User: The target is the bacterial molybdopterin synthase sulfur carrier subunit.

Target sequence: MRVTVLFFGRLKELTGHPEHSIEFTDAPTIEHLFALYAARHPELAKYRSSVVASRNQEFTAWDTPLRSGDEVAFLPPVSGG

Starting minibinder: GEEQRKAGIRILGRMLRKPEGFQQEELVRVAYFVGELGDQKLGASFFDMVDKHVELNDSEIDVLTRVALKFSRRIAEKVAARR

Computed backbone of the complex, before any changes:
Amino acid sequence: MRVTVLFFGRLKELTGHPEHSIEFTDAPTIEHLFALYAARHPELAKYRSSVVASRNQEFTAWDTPLRSGDEVAFLPPVSGG
Amino acid sequence: GEEQRKAGIRILGRMLRKPEGFQQEELVRVAYFVGELGDQKLGASFFDMVDKHVELNDSEIDVLTRVALKFSRRIAEKVAARR
Repeated sequence: MRVTVLFFGRLKELTGHPEHSIEFTDAPTIEHLFALYAARHPELAKYRSSVVASRNQEFTAWDTPLRSGDEVAFLPPVSGG
Repeated sequence: GEEQRKAGIRILGRMLRKPEGFQQEELVRVAYFVGELGDQKLGASFFDMVDKHVELNDSEIDVLTRVALKFSRRIAEKVAARR
């Protein structure tokens, strides 16, 4: 299964990826997906409670199982530049 | 930067047109995000969704009225009237 992950604002800076494609052998949730990036970028973990997630440009519960071809966006609070 | 802020506005704007997955626990977080972005069209979309689809408690009314004032007195009055 393959998903596209979009990071915005501070999240982009922390991960180094405005967009990243990632493959899984199972069906991760949005929570699991975020946690994978937080393992690589520990500063990201602090933002979990303030991040809004979308799946295919729609609101989603974080325990929603992902499907191949899904686009997940993580939107942090936007601070003035 | 500005291009990414515009992309965020567009994605959130599309999310607001299809609120089926909206979770009540995200309401205040989304409200603050809308206020921080400051886009007038996005604000109008957010408060339209809230008006049509979201039940509010007193604490949520207080927060959303404050955010609504960033966009329109009329919207803020409409939110406050739901008390």

Advisor: Structures and binding effects alike are predictions, not measurements, and may be mistaken.

User: What does the first trial, Gly21→Ile + Glu36→Asp in the binder, do?

Advisor: The modelled interface deteriorates. Originally, loop residue Gly21 grazes target Phe59 and Thr60, while Glu36 on helix 2 brushes target Val78. The variant has no reliable placement, and this trial cannot separate the mutations. The starting sequence remains the working design.

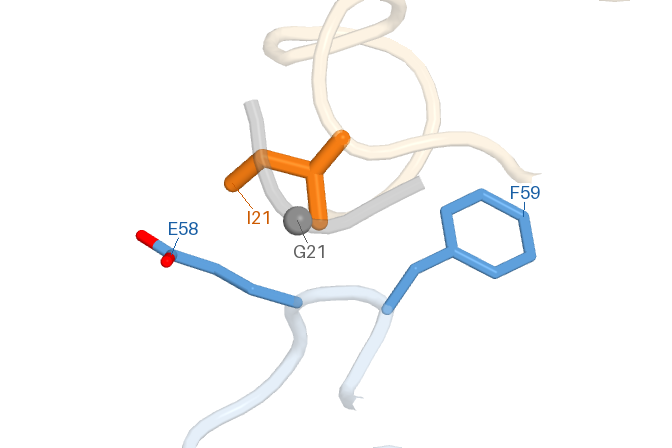
Gly21→Ile is shown near target Glu58 and Phe59, with the old side chain gray, the new one orange and target residues blue. These views use one predicted model apiece and draw its polar contacts as dashes; the description keeps to bonds found in a majority of the models.

User: What about Leu16→Ser?

Advisor: The modelled interface deteriorates sharply. Leu16, on binder helix 1, rests against target Phe59, and a small polar serine probably cannot cover that ring. No convincing pose emerges.

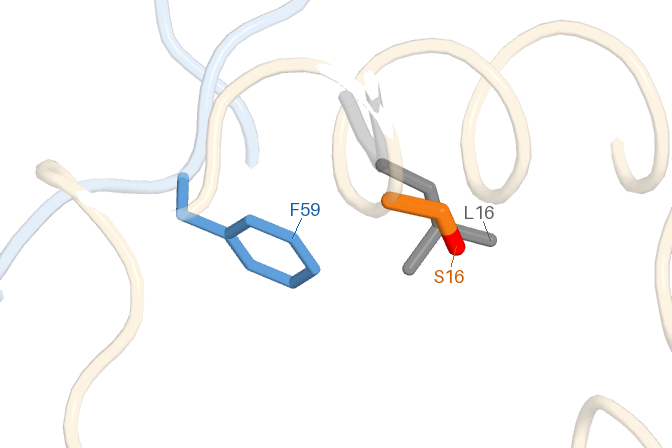
Leu16→Ser is overlaid on the working design's pose beside target Phe59.

User: And Met15→Tyr?

Advisor: There is a large deterioration in the modelled interface. Met15, on helix 1, nestles among target Ser54, Gln57, Glu58, Phe59 and Leu75, and forms a backbone-to-backbone hydrogen bond with that glutamine. With tyrosine the pose is uncertain, perhaps because a rigid ring cannot follow methionine's flexible path.

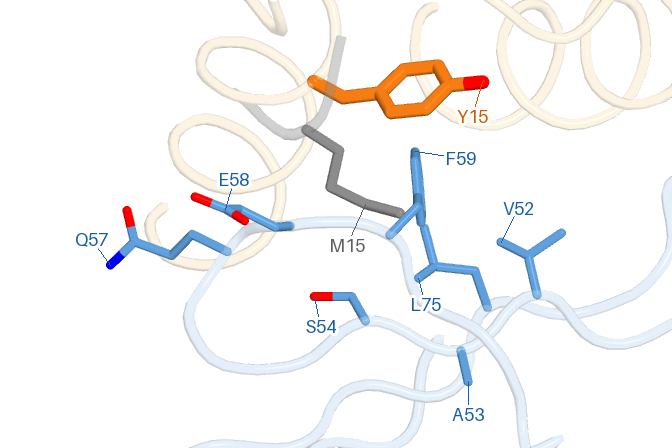
Met15→Tyr appears among target residues including Ser54, Gln57, Phe59 and Leu75.

User: How does Met15→Glu fare?

Advisor: The modelled interface deteriorates badly, leaving no dependable pose. Glutamate has roughly methionine's reach, but would bring a charge near target Phe59 and Leu75, where shedding water is probably costly.

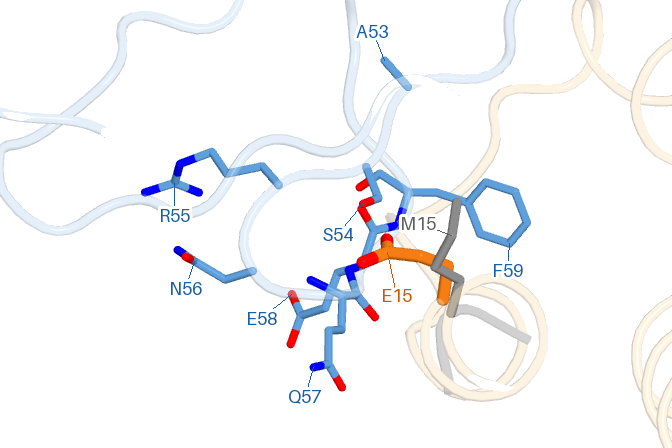
Met15→Glu is superimposed on the working design's pose near target Ser54, Gln57, Glu58 and Phe59.

User: What happens with Met15→Ile?

Advisor: Again the modelled interface deteriorates greatly, and the binder cannot be placed reliably. Isoleucine is hydrophobic, so that property alone seems insufficient. Its shorter, branched shape may not reach where methionine does.

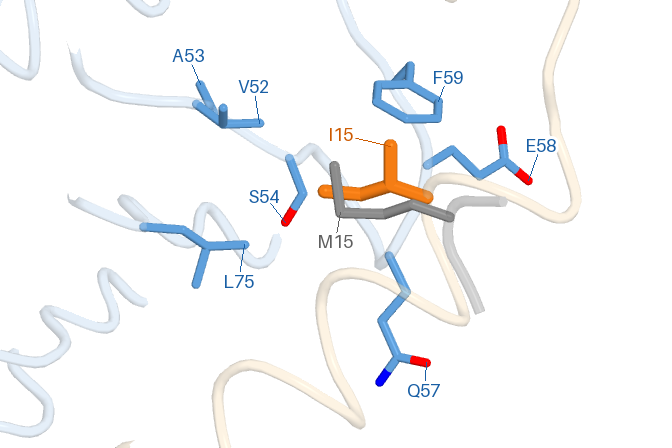
Met15→Ile is laid onto the working design's pose near target Ser54, Gln57, Phe59 and Leu75.

User: What does Gln4→Met do?

Advisor: The modelled interface holds level, so the mutation is not kept. Gln4, early in helix 1, touches target Phe8 and Lys12 and hydrogen-bonds to that lysine and the target's Phe7 backbone. Methionine retains only the Phe8 packing, suggesting those hydrogen bonds add little.

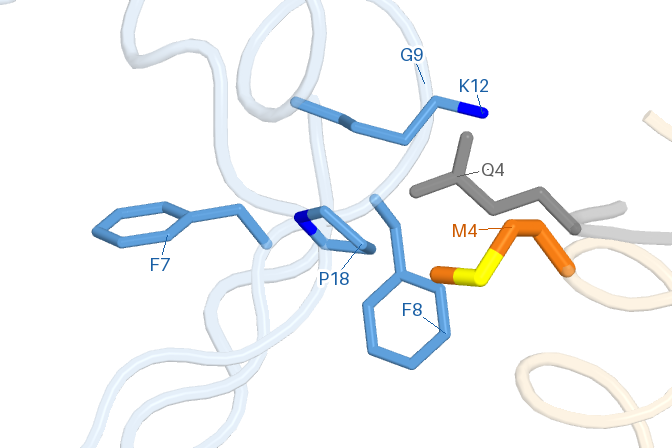
Gln4→Met is drawn with target Phe7, Phe8, Gly9, Lys12 and Pro18.

User: And Gly8→Tyr + Gly21→Ile?

Advisor: With this pair the modelled interface deteriorates severely. Gly8 on helix 1 skims target Phe8, as Gly21 does target Phe59 and Thr60, and enlarging both leaves no trustworthy pose. Crowding is plausible, but neither mutation is isolated here.

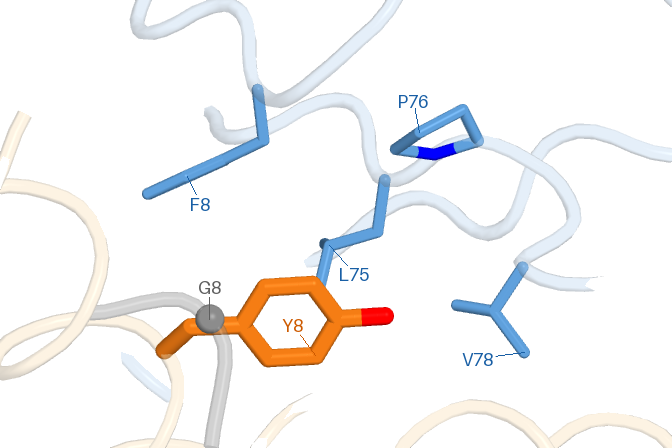
Gly8→Tyr is shown with target Phe8, Leu75, Pro76 and Val78.

User: How about Leu16→Met?

Advisor: The modelled interface is essentially unchanged. Methionine lies against target Phe59 as leucine does, apparently an adequate hydrophobic substitute. New contacts elsewhere, including a hydrogen bond from binder Glu26 to target Trp62, bring no net gain, and Leu16 stays.

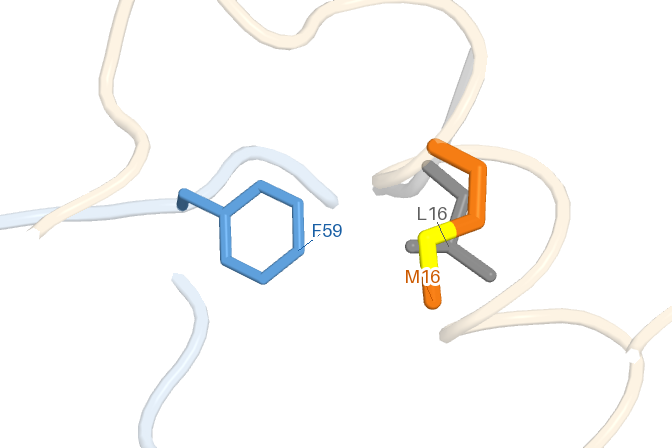
Leu16→Met appears beside target Phe59.

User: And Leu16→Trp?

Advisor: Here the modelled interface deteriorates steeply, with no credible pose. Tryptophan's double ring may be too bulky for the space beside target Phe59 that accepts leucine or methionine.

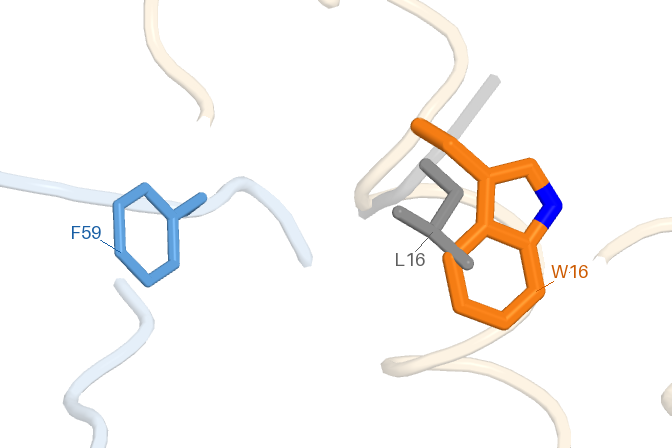
Leu16→Trp is drawn with target Phe59.

User: What does Glu36→Asp do alone?

Advisor: It leaves the modelled interface about level and is not kept. Aspartate sits against target Val78, which glutamate only brushes, while binder Gln4 loses its hydrogen bond to target Phe7. This points to Gly21→Ile as the likelier problem in the first trial.

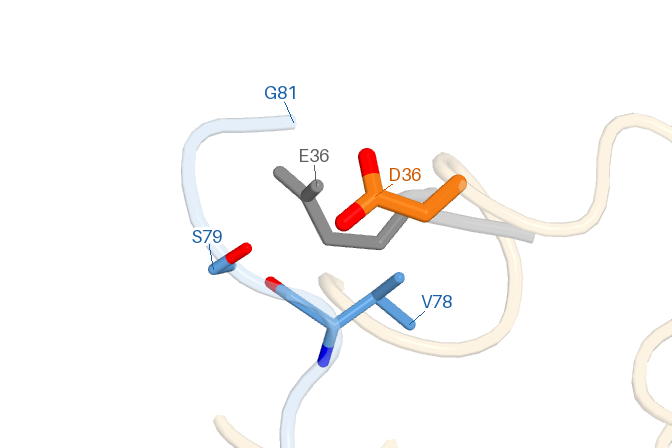
Glu36→Asp is shown near target Val78, Ser79 and Gly81.

User: What about Met15→Asp?

Advisor: The modelled interface deteriorates heavily, and the pose is unresolved. Short, charged aspartate probably forfeits methionine's packing against target Phe59 and Leu75, and may also repel target Glu58.

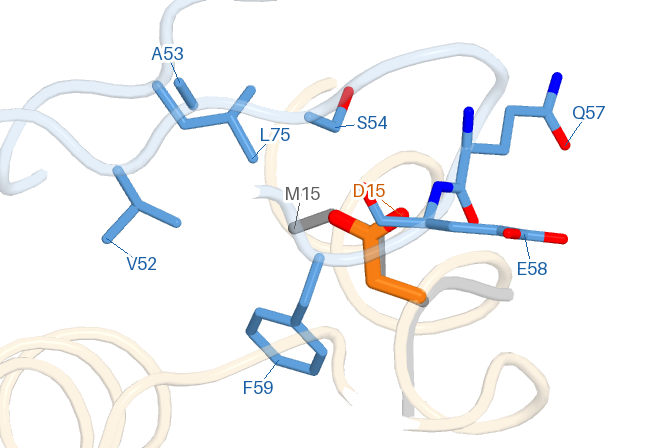
Met15→Asp is overlaid on the working design's pose near target Ser54, Glu58, Phe59 and Leu75.

User: And Met15→Trp?

Advisor: A large deterioration of the modelled interface follows, again without a reliable pose. Tryptophan offers ample hydrophobic surface, but the site around target Ser54 and Phe59 seems to need a slender, flexible chain.

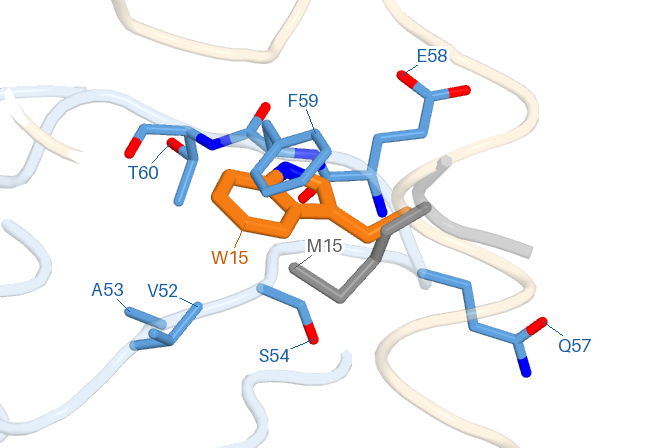
Met15→Trp is superimposed on the working design's pose near target Val52, Ser54, Gln57 and Phe59.

User: How does Ile11→Met fare?

Advisor: The modelled interface neither improves nor deteriorates, so Ile11 stays. On helix 1, isoleucine contacts target Phe8, while methionine also reaches target Gln57 and Leu75. Losses elsewhere, including binder Met15's backbone hydrogen bond, may offset that extra reach.

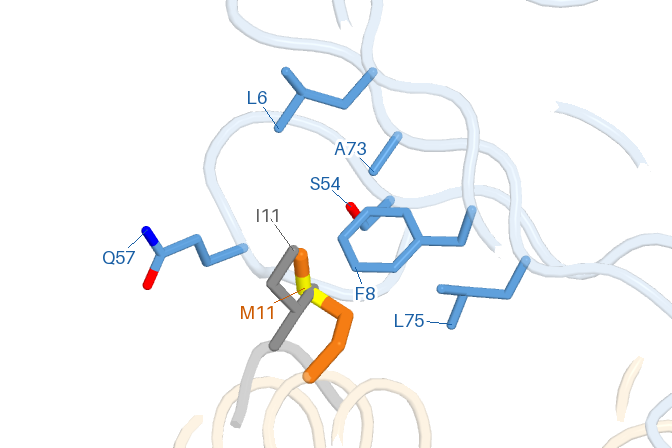
Ile11→Met appears among target residues including Phe8, Gln57 and Leu75.

User: What happens with Gly8→Leu?

Advisor: The modelled interface improves greatly, and this becomes the working design. Leucine presses against target Phe8, which glycine hardly reaches. Binder Leu12 also meets target Phe59, although binder Gln4 loses its hydrogen bond to target Phe7. Leucine probably fills a hydrophobic gap, and may steady the helix better than glycine.

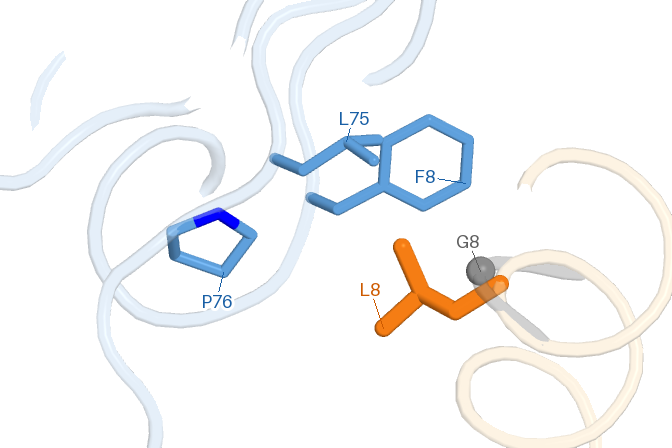
Gly8→Leu is shown with target Phe8, Leu75 and Pro76.

User: And Gly1→Ser?

Advisor: The modelled interface stays much the same, and the mutation is dropped. Neither residue makes lasting contact with the target from the binder's tip, and the contact shifts elsewhere have no evident explanation.

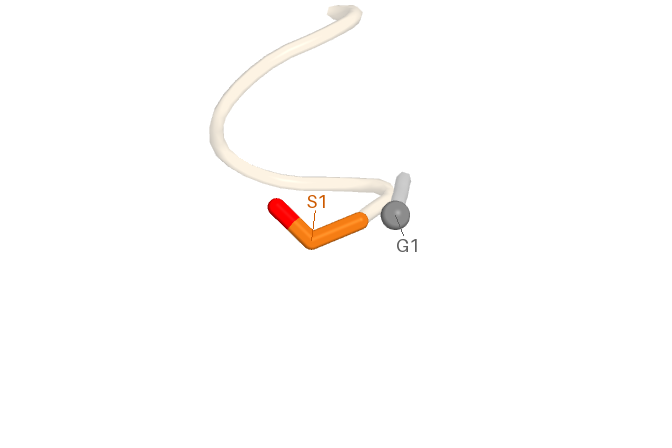
Gly1→Ser is shown with no target residue near enough to draw.

User: What about Ala7→Arg + Arg29→Lys?

Advisor: The modelled interface improves, and both mutations join the working design. On helix 1, Ala7 only grazes target Phe8, whereas arginine lies against target Leu6 and Phe8 and forms a salt bridge with target Glu19. On helix 2, Lys29 preserves Arg29's hydrogen bond to the target's Ser49 backbone and its packing against target Ser50 and Val52. The new contacts suggest a role for Arg7, but neither mutation is tested alone.

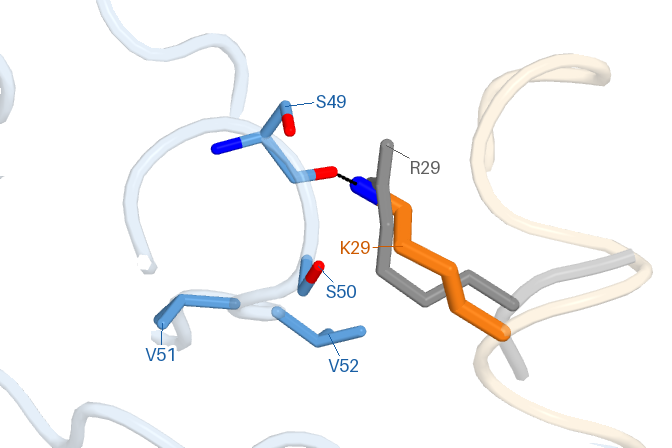
Arg29→Lys is drawn with target Ser49, Ser50, Val51 and Val52.

User: How does Leu16→Phe fare?

Advisor: No real change shows in the modelled interface, so Leu16 remains. Phenylalanine still meets target Phe59, which gains contact with binder Met49 and loses it with binder Val30. A single ring apparently fits here, though tryptophan fares poorly in the starting design.

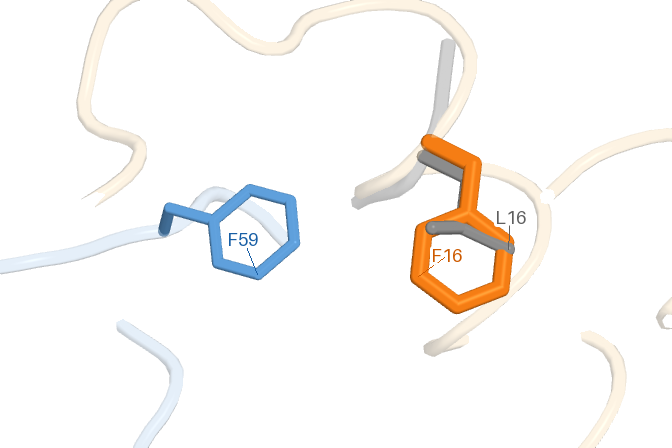
Leu16→Phe appears beside target Phe59.

User: And Phe33→Leu?

Advisor: The modelled interface improves substantially, and the working design takes the mutation. On helix 2, leucine touches the same target residues as phenylalanine: Leu75, Pro76 and Val78. Binder Met15 also regains contact with target Leu75, lost with the previous accepted pair. The smaller side chain may let the helices settle more snugly, though the contacts alone do not explain so large a gain.

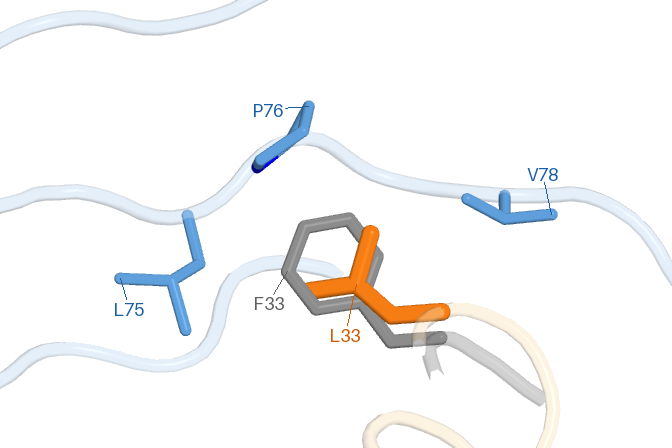
Phe33→Leu is shown with target Leu75, Pro76 and Val78.

User: Which design is best overall?

Advisor: The one carrying Ala7→Arg + Gly8→Leu + Arg29→Lys + Phe33→Leu. Its modelled interface is confidently predicted and greatly improved over the start.

Final sequence: GEEQRKRLIRILGRMLRKPEGFQQEELVKVAYLVGELGDQKLGASFFDMVDKHVELNDSEIDVLTRVALKFSRRIAEKVAARR

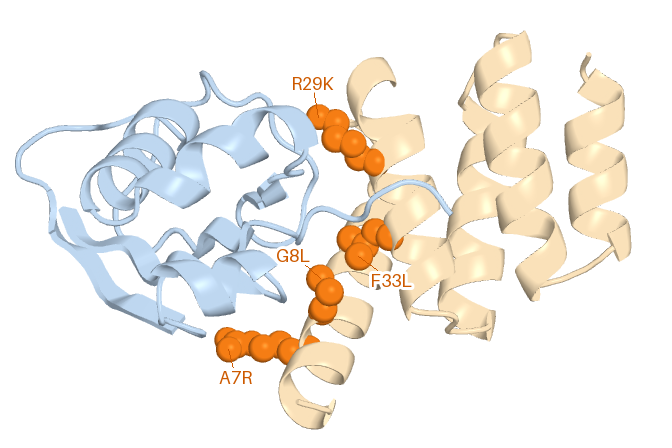
The whole final complex shows the target in pale blue and the binder in pale orange, with side chains that differ from the start as orange spheres.

User: What does this target want from a binder?

Advisor: The predictions favor well-fitted hydrophobic side chains around target Phe8, Phe59 and Leu75. On binder helix 1, that means leucine at position 8, isoleucine or methionine at 11, methionine at 15, and leucine, methionine or phenylalanine at 16. On helix 2, they prefer leucine to phenylalanine at 33. Binder Phe22 and Val30 also cover target Phe59, though neither is varied.

Around this core, the favored design pairs binder Arg7 with target Glu19, binder Arg14 with target Gln57, and binder Lys29 with the target's Ser49 backbone.

The predictions disfavor charged, branched or aromatic replacements for binder Met15, serine or tryptophan at 16, and probably isoleucine in place of loop Gly21. Shape appears to matter more than added bulk or extra contacts.